The target was hydrogenase maturation protease.

Target sequence: MSGDAHGRVLVAGIGNIFLGDDAFGVEVVRRIDPAALPARADVADYGIRGVHLAYELLDRRHDTLIMVDAMPLDGPPGTLAVLEAEPGGGTGPPCLDGHGMHPQAVLHLLHTLGGDVERVLIVGCRPAAVTERMGLSEPVAAAVDEAVRLVTELVHEVLSDRGAEYASA

Starting nanobody, numbered sequentially along the chain: EVQLVESGGGLVKPGGSLRLSCAASGFTLSYSSMAWFRQAPGKEREFVSKIDILGRTYYADSVKGRFTISRDNAKNSLYLQMNSLRAEDTAVYYCARYDYVNEDVTFIWGQGTLVTVSS

The two are predicted to dock like this:
């Protein structure tokens, strides 16, 4: 049917701002300047509102979802990683459940509602502390700027997969 | 400060092999798309190979099947394994980091390492 010239990327910040490092994803997306992203990218803070995120994806305007979230990872606190998840809600990477919502749960709900998304990526950060307080720990706070850059790079990568190779210098 | 330092260049006979290394500092290499370019005397710099953030690899047609790009996240290093070398592979090889600024692509370059393929 129609080509993917209208395919968009949604960057979704996930987490509970009242649970320490669980705010990582929300903090990252708050710092992304929308003007620094390509026109076919949307960025939004979903917090713990997984149902809203699932409904946002139902209109099939986005073929790629990038979730930004705190998660268990090898390495010291503040370590970042990019992971690809099963779009249909299959086995996914481990998730720290400080807010009662997992990336897999959002994808499962989307599938249950009859929707889908072609590609799901997770930009995760290893937390130091998920406790009942506001504010990121020092190592996680120090990682936010690098995470903004990583997410920005990833958006460009995803959108370029449908176009020409990048030119030489 | 972001830096890329290439090494491993040298003189090699046709049909030989060489492994180039690029040590990255000031950033985590695996958080960026990385590439090798080369520039022969009197020619423009040309694309050789790329590895993207997700680890997918890409090659110029002239090197496909002979060169292999890889990275080692523990050593924060990028590599180019070059096999079945030919005289036309003679060039200065550059490590590069893709850098996106407002919908444009620019590169952060290393200093280069010379590869000479000669009898």
């Amino acid at each position: 049917m129609s080509g993917d010239a209208h395919g968009r990327v949604l960057v979704a910040g996930i987490g509970n701002i009242f649970l320490g490092d669980d705010a990582f994803g929300v903090e990252v997306v708050r710092r992304i300047d929308p003007a620094a992203l390509p026109a076919r990218a949307d960025v939004a803070d979903y917090g713990i509102r997984g149902v809203h995120l699932a409904y946002e994806l139902l209109d099939r305007r986005h073929d790629t979802l990038i979730m930004v979230d705190a998660m268990p990872l090898d390495g010291p606190p503040g370590t970042l990683a990019v992971l690809e998840a099963e779009p249909g809600g299959g086995t996914g990477p481990p998730c720290l459940d400080g807010h009662g919502m997992h990336p897999q749960a959002v994808l499962h709900l989307l599938h249950t509602l009859g929707g889908d998304v072609e590609r799901v990526l997770i930009v995760g950060c290893r937390p130091a502390a998920v406790t009942e307080r506001m504010g990121l720990s020092e190592p996680v706070a120090a990682a936010v700027d690098e995470a903004v850059r990583l997410v920005t790079e990833l958006v460009h990568e995803v959108l370029s997969d449908r176009g020409a190779e990048y030119a030489s210098a | 400060e972001v830096q890329l330092v290439e090494s491993g260049g040298g003189l090699v006979k046709p049909g030989g092999s060489l492994r180039l290394s690029c040590a990255a500092s000031g950033f985590t290499l695996s958080y960026s798309s990385m590439a090798w370019f080369r520039q022969a005397p009197g020619k423009e710099r040309e694309f050789v190979s790329k590895i993207d953030i997700l680890g997918r690899t890409y090659y110029a047609d002239s090197v496909k099947g002979r060169f292999t790009i890889s990275r080692d996240n523990a050593k924060n290093s990028l590599y180019l394994q070059m096999n079945s070398l030919r005289a036309e592979d003679t060039a200065v090889y550059y490590c590069a980091r893709y850098d996106y600024v407002n919908e444009d692509v620019t590169f952060i370059w290393g200093q280069g390492t010379l590869v000479t393929v000669s009898s």

All structures and outcomes here were computed, and none was confirmed by experiment.

The first trial put phenylalanine in place of Tyr31 in the binder's CDR1, and the variant was predicted to outperform the starting design. Both rings lay against the target's Leu80, Glu146 and Leu150. Hydrogen bonds to the target's Leu80 backbone and Arg149 were lost, as was a salt bridge from binder Arg56 to target Asp161. Packing apparently mattered more here than the hydroxyl. The variant became the parent, the design to beat.

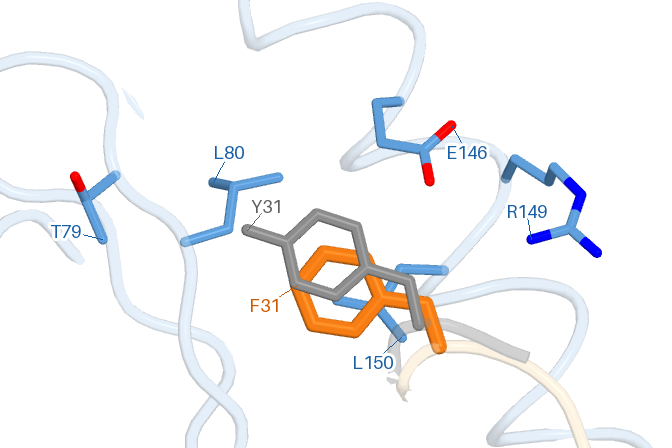
Phenylalanine in place of Tyr31 near target Leu80, Glu146 and Leu150, with the old side chain gray, the new one orange and target residues blue. In every panel, a dashed line is a polar contact in that particular model; a bond that most other predictions lack is treated as absent in the text.

The next trial combined tryptophan in place of Phe31 with two CDR3 changes, aspartate in place of Arg97 and asparagine in place of Tyr100. For predicted binding, the combination was very harmful. The variant could not be placed reliably on the target, so neither a contact nor a single change could be blamed. The parent stood.

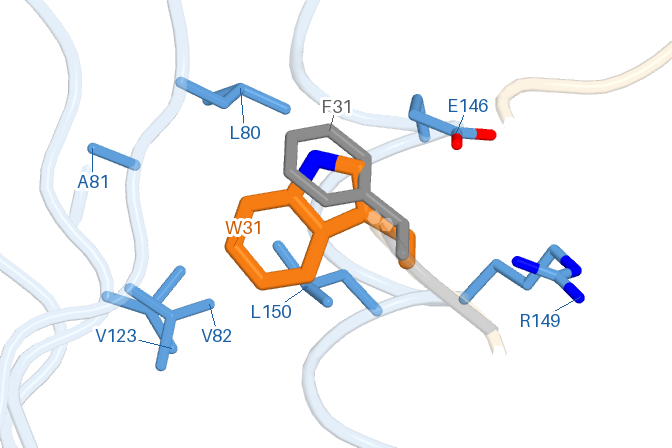
Tryptophan in place of Phe31, laid onto the parent's pose near target Leu80, Val82 and Leu150.

With glycine in place of Asn102 in CDR3, the modelled binder looked like an improvement. Its backbone kept a hydrogen bond to the target's His156 and added one to the backbone of target Ala36, perhaps because glycine let the loop bend closer. The backbone of binder Phe31 also bonded to target Arg149. The change was carried forward.

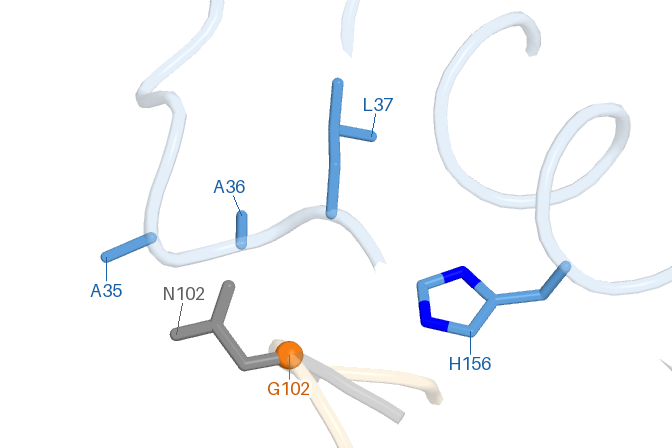
Glycine in place of Asn102 near target Ala36 and His156, with the old binder laid onto the new pose.

Asparagine in place of Phe31 brought a decline in predicted affinity. The amide hydrogen-bonded to the target's Leu80 backbone, but the binder shifted, and of the ring's packing partners only Leu150 remained. As with tyrosine, a polar link to this backbone seemed to offer no advantage over a plain ring. Phe31 stayed.

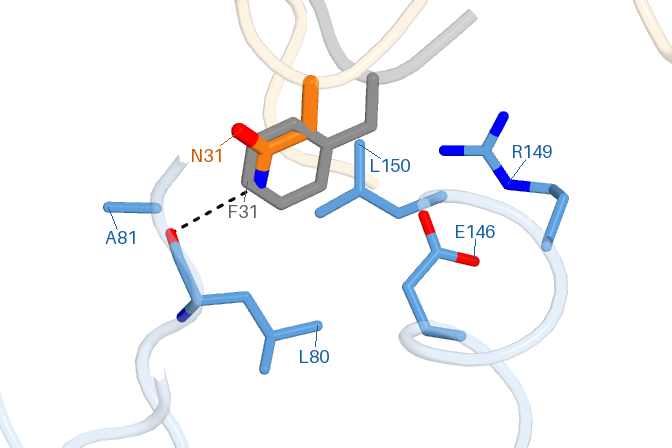
Asparagine in place of Phe31, beside target Leu80, Glu146 and Leu150.

With asparagine in place of Asp99 in CDR3, the parent was expected to remain the better binder, and it was kept. Aspartate had formed a salt bridge with the target's Arg149, despite lying near the like-charged Glu153. The neutral amide made no lasting contact, and the pose moved. The ion pair was probably worth more than the repulsion cost.

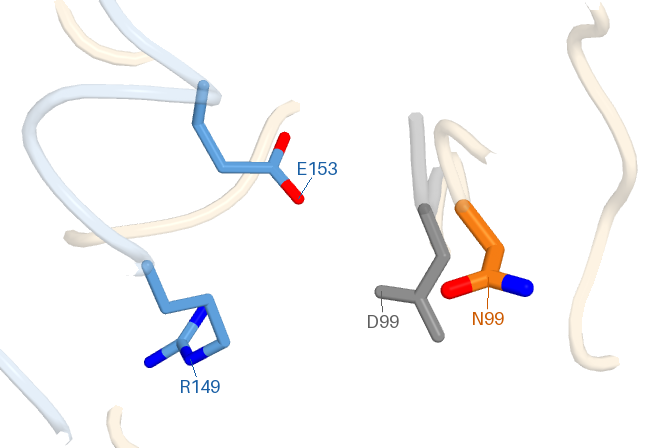
Asparagine in place of Asp99, beside target Arg149 and Glu153.

For modelled binding, threonine in place of Asp52 in CDR2 was beneficial. Aspartate had held a negative charge against the target's Glu157, whereas threonine stayed in contact and formed a hydrogen bond with it. Exchanging repulsion for a polar partnership was the likely gain, although packing elsewhere also rearranged. Thr52 entered the parent.

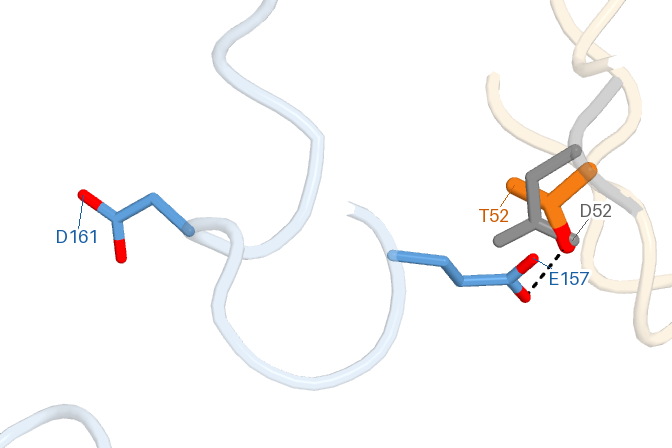
Threonine in place of Asp52, beside target Glu157 and Asp161.

Isoleucine in place of Leu54, also in CDR2, looked like a step backward in the prediction. Leucine had nestled against the target's Leu121, Leu154 and Glu157, while its isomer kept only the backbone hydrogen bond to Glu157. Branching nearer the main chain evidently suited this surface less well, and leucine was retained.

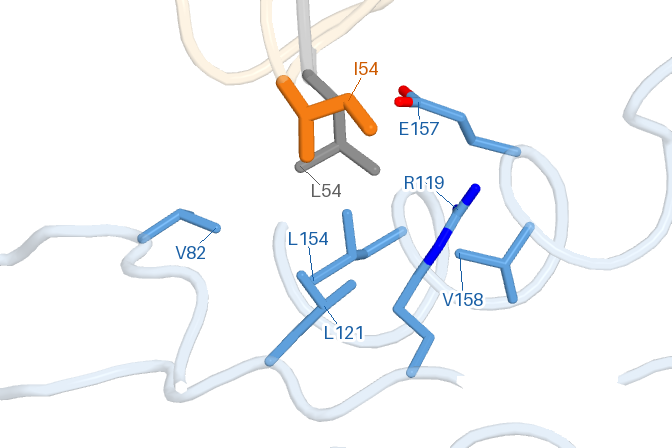
Isoleucine in place of Leu54, near target Leu121, Leu154 and Glu157.

With histidine in place of Asp99, computed affinity fell below the parent's. Histidine only grazed the target's Glu153 and gave up the salt bridge to Arg149. A renewed bridge from binder Arg56 to target Asp161 did not compensate. Like the asparagine trial, this pointed to the value of a negative charge here, and Asp99 stayed.

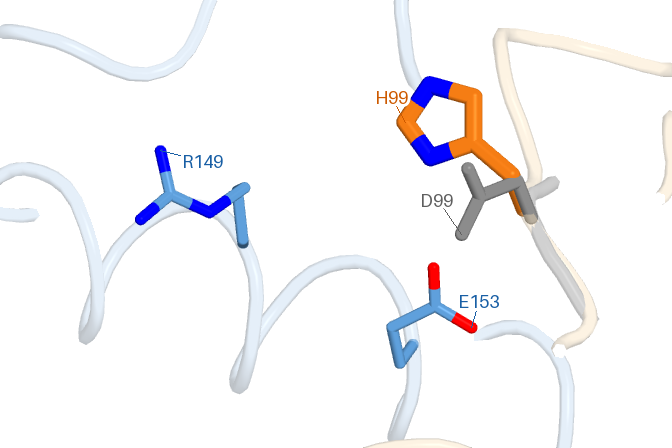
Histidine in place of Asp99, beside target Arg149 and Glu153.

A variant with phenylalanine in place of Tyr58 in CDR2 was predicted to roughly match the parent. The ring's contacts moved from the target's Arg162 and Gly163 to Gly163 and Ala164, and the hydroxyl appeared to count for little. The change was not adopted.

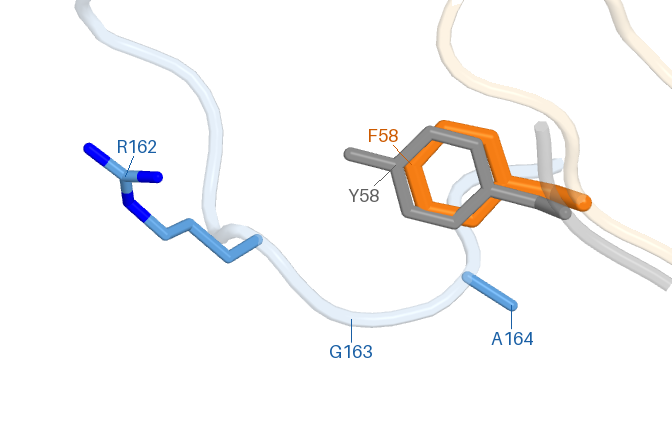
Phenylalanine in place of Tyr58, near target Arg162, Gly163 and Ala164.

Serine in place of Tyr58 was beneficial for predicted binding, and it was carried forward. The contacts did not explain why. Serine had no steady partner, and although the backbone of binder Phe31 regained a bond to target Arg149, other CDR1 contacts with target Glu146 and Arg149 lapsed. A bulky ring at position 58 may simply have been a burden.

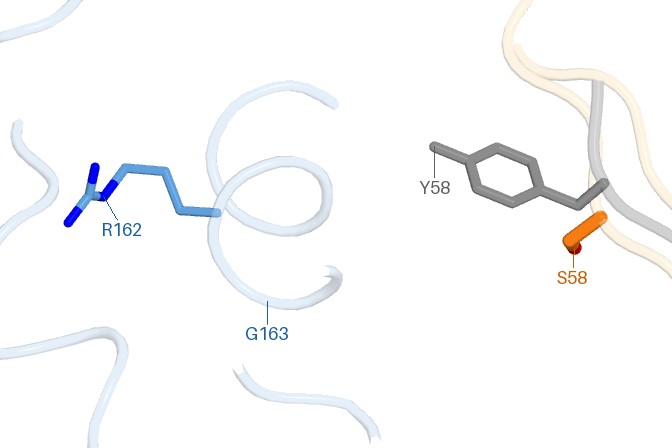
Serine in place of Tyr58, near target Arg162 and Gly163.

The following trial put tyrosine in place of Arg56 in CDR2, with serine in place of Tyr100 and tyrosine in place of Val101 in CDR3. As modelled, it looked like an improvement. Arg56 had faced the like charge of target Arg119, to which the new tyrosine hydrogen-bonded. Ser100 traded packing against target Glu153 for a side-chain hydrogen bond and still touched target His156. Where valine had made no steady contact, Tyr101 bonded to the target's Asp33 and rested on Ala35 and Ala36. The lapsed CDR1 contacts also returned. Each change was chemically plausible, but none was tested alone, and all three passed into the parent.

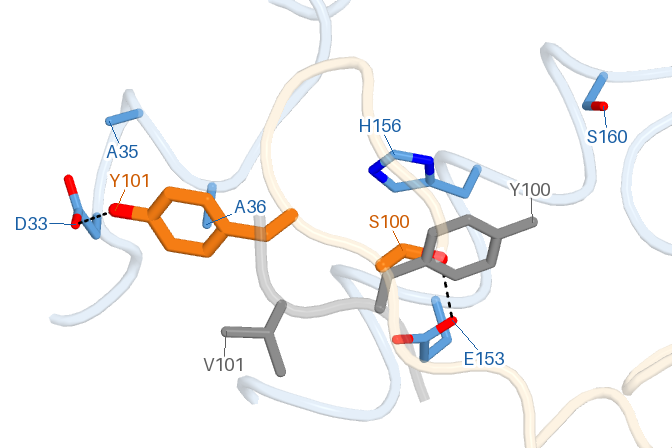
Serine in place of Tyr100 and tyrosine in place of Val101, near target Asp33, Ala35, Ala36, Glu153 and His156.

Leucine in place of Ile53 in CDR2 brought a steep decline in predicted affinity. Both isomers touched the target's Leu150, Glu153 and Leu154 and made a backbone bond to Glu157, so the local contacts did not account for the drop. Elsewhere, binder Thr28 and Phe31 let go of target Glu146, and binder Ser100 lost its side-chain bond to target Glu153. The altered shape may have disturbed the fit along this helix. Ile53 was kept.

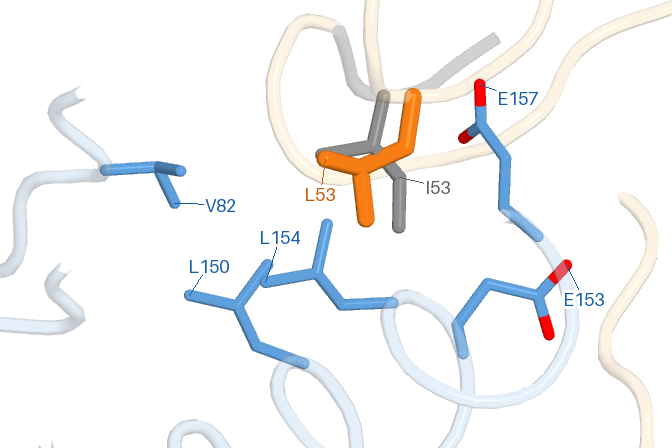
Leucine in place of Ile53, near target Leu150, Glu153 and Leu154.

Against a variant with alanine in place of Ser32 in CDR1 and asparagine in place of both Leu54 and Ser100, the parent was predicted to be by far the better binder, and it stood. No dependable pose emerged for the variant. In the parent, the serines had bonded to target Arg149 and Glu153, and the leucine had covered nonpolar surface. Any of these roles might have mattered, but the trial could not separate them.

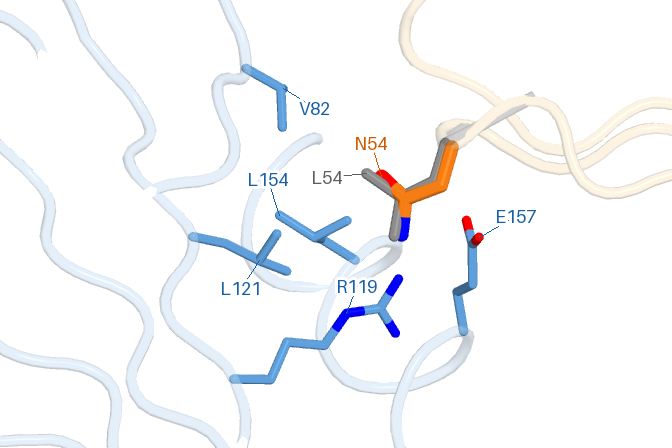
Asparagine in place of Leu54, laid onto the parent's pose near target Leu121, Leu154 and Glu157.

Isoleucine in place of Thr28 in CDR1, phenylalanine in place of Ser100 and valine in place of Tyr101 were together harmful to computed binding. Each removed a hydroxyl, and the hydrogen bonds from these groups to the target's Glu146, Glu153 and Asp33 disappeared. Packing against target Ala35 and Ala36 went too, and the binder shifted. The share of each loss was unknown, and all three changes were dropped.

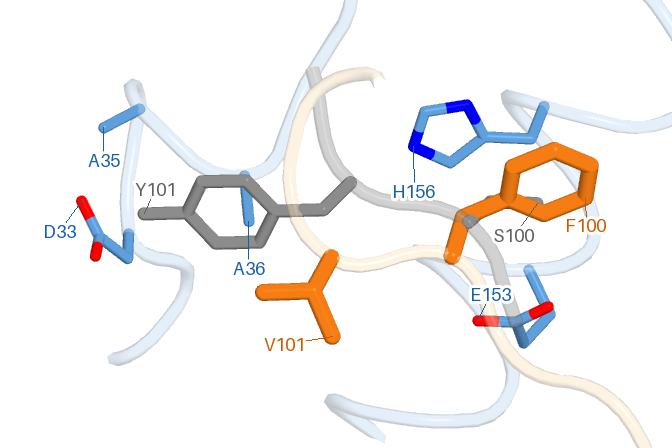
Phenylalanine in place of Ser100 and valine in place of Tyr101, near target Asp33, Ala35, Glu153 and His156.

Tyrosine in place of Arg97 looked like a large step backward in the prediction. Arginine had lain against the target's Arg149 despite their shared charge, whereas tyrosine scarcely reached it. The pose changed, binder Asp99 lost its salt bridge to that residue, and CDR1 lost contact with target Glu146. Arg97 may have helped hold the surrounding arrangement together, and it was retained.

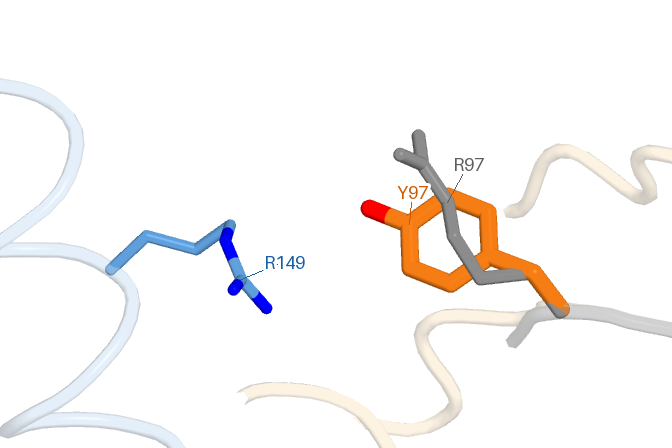
Tyrosine in place of Arg97 near target Arg149, with the old binder laid onto the new pose.

The best design overall carried Phe31, Thr52, Tyr56, Ser58, Ser100, Tyr101 and Gly102. It was predicted to bind far better than the starting nanobody, with a confidently modelled interface.

Final sequence: EVQLVESGGGLVKPGGSLRLSCAASGFTLSFSSMAWFRQAPGKEREFVSKITILGYTSYADSVKGRFTISRDNAKNSLYLQMNSLRAEDTAVYYCARYDSYGEDVTFIWGQGTLVTVSS

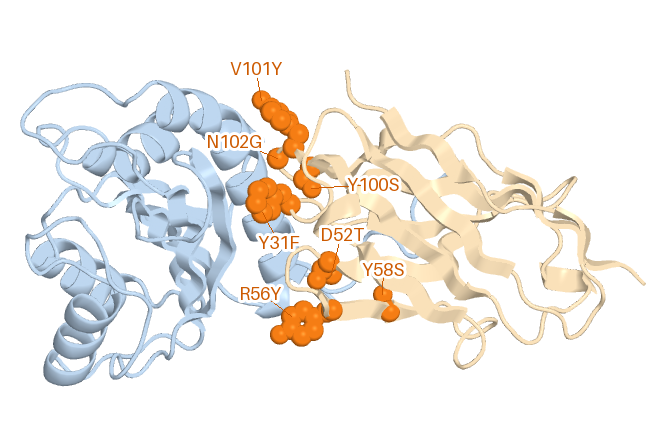
The whole final complex, with the target pale blue, the binder pale orange and side chains that differ from the start as orange spheres.

The predictions favored a binder that fitted nonpolar side chains against the target's Leu80, Leu121, Leu150 and Leu154: phenylalanine at binder position 31, isoleucine at 53 and leucine at 54. Around this core they favored aspartate at 99 to pair with target Arg149, arginine retained at 97, and a neutral hydroxyl at 52 facing target Glu157. Small residues suited positions 58 and 102. Hydroxyls at 28, 32, 56, 100 and 101 met the target's Glu146, Arg149, Arg119, Glu153 and Asp33 respectively, although their support came only from combined changes.

The predictions counted against a polar group at binder position 31, an acid at 52, an aromatic ring at 58 or 97, and loss of the charge at 99. At positions 53 and 54, even an exchange between leucine and isoleucine was disfavored, which suggested that this surface demanded a particular shape as well as nonpolar character.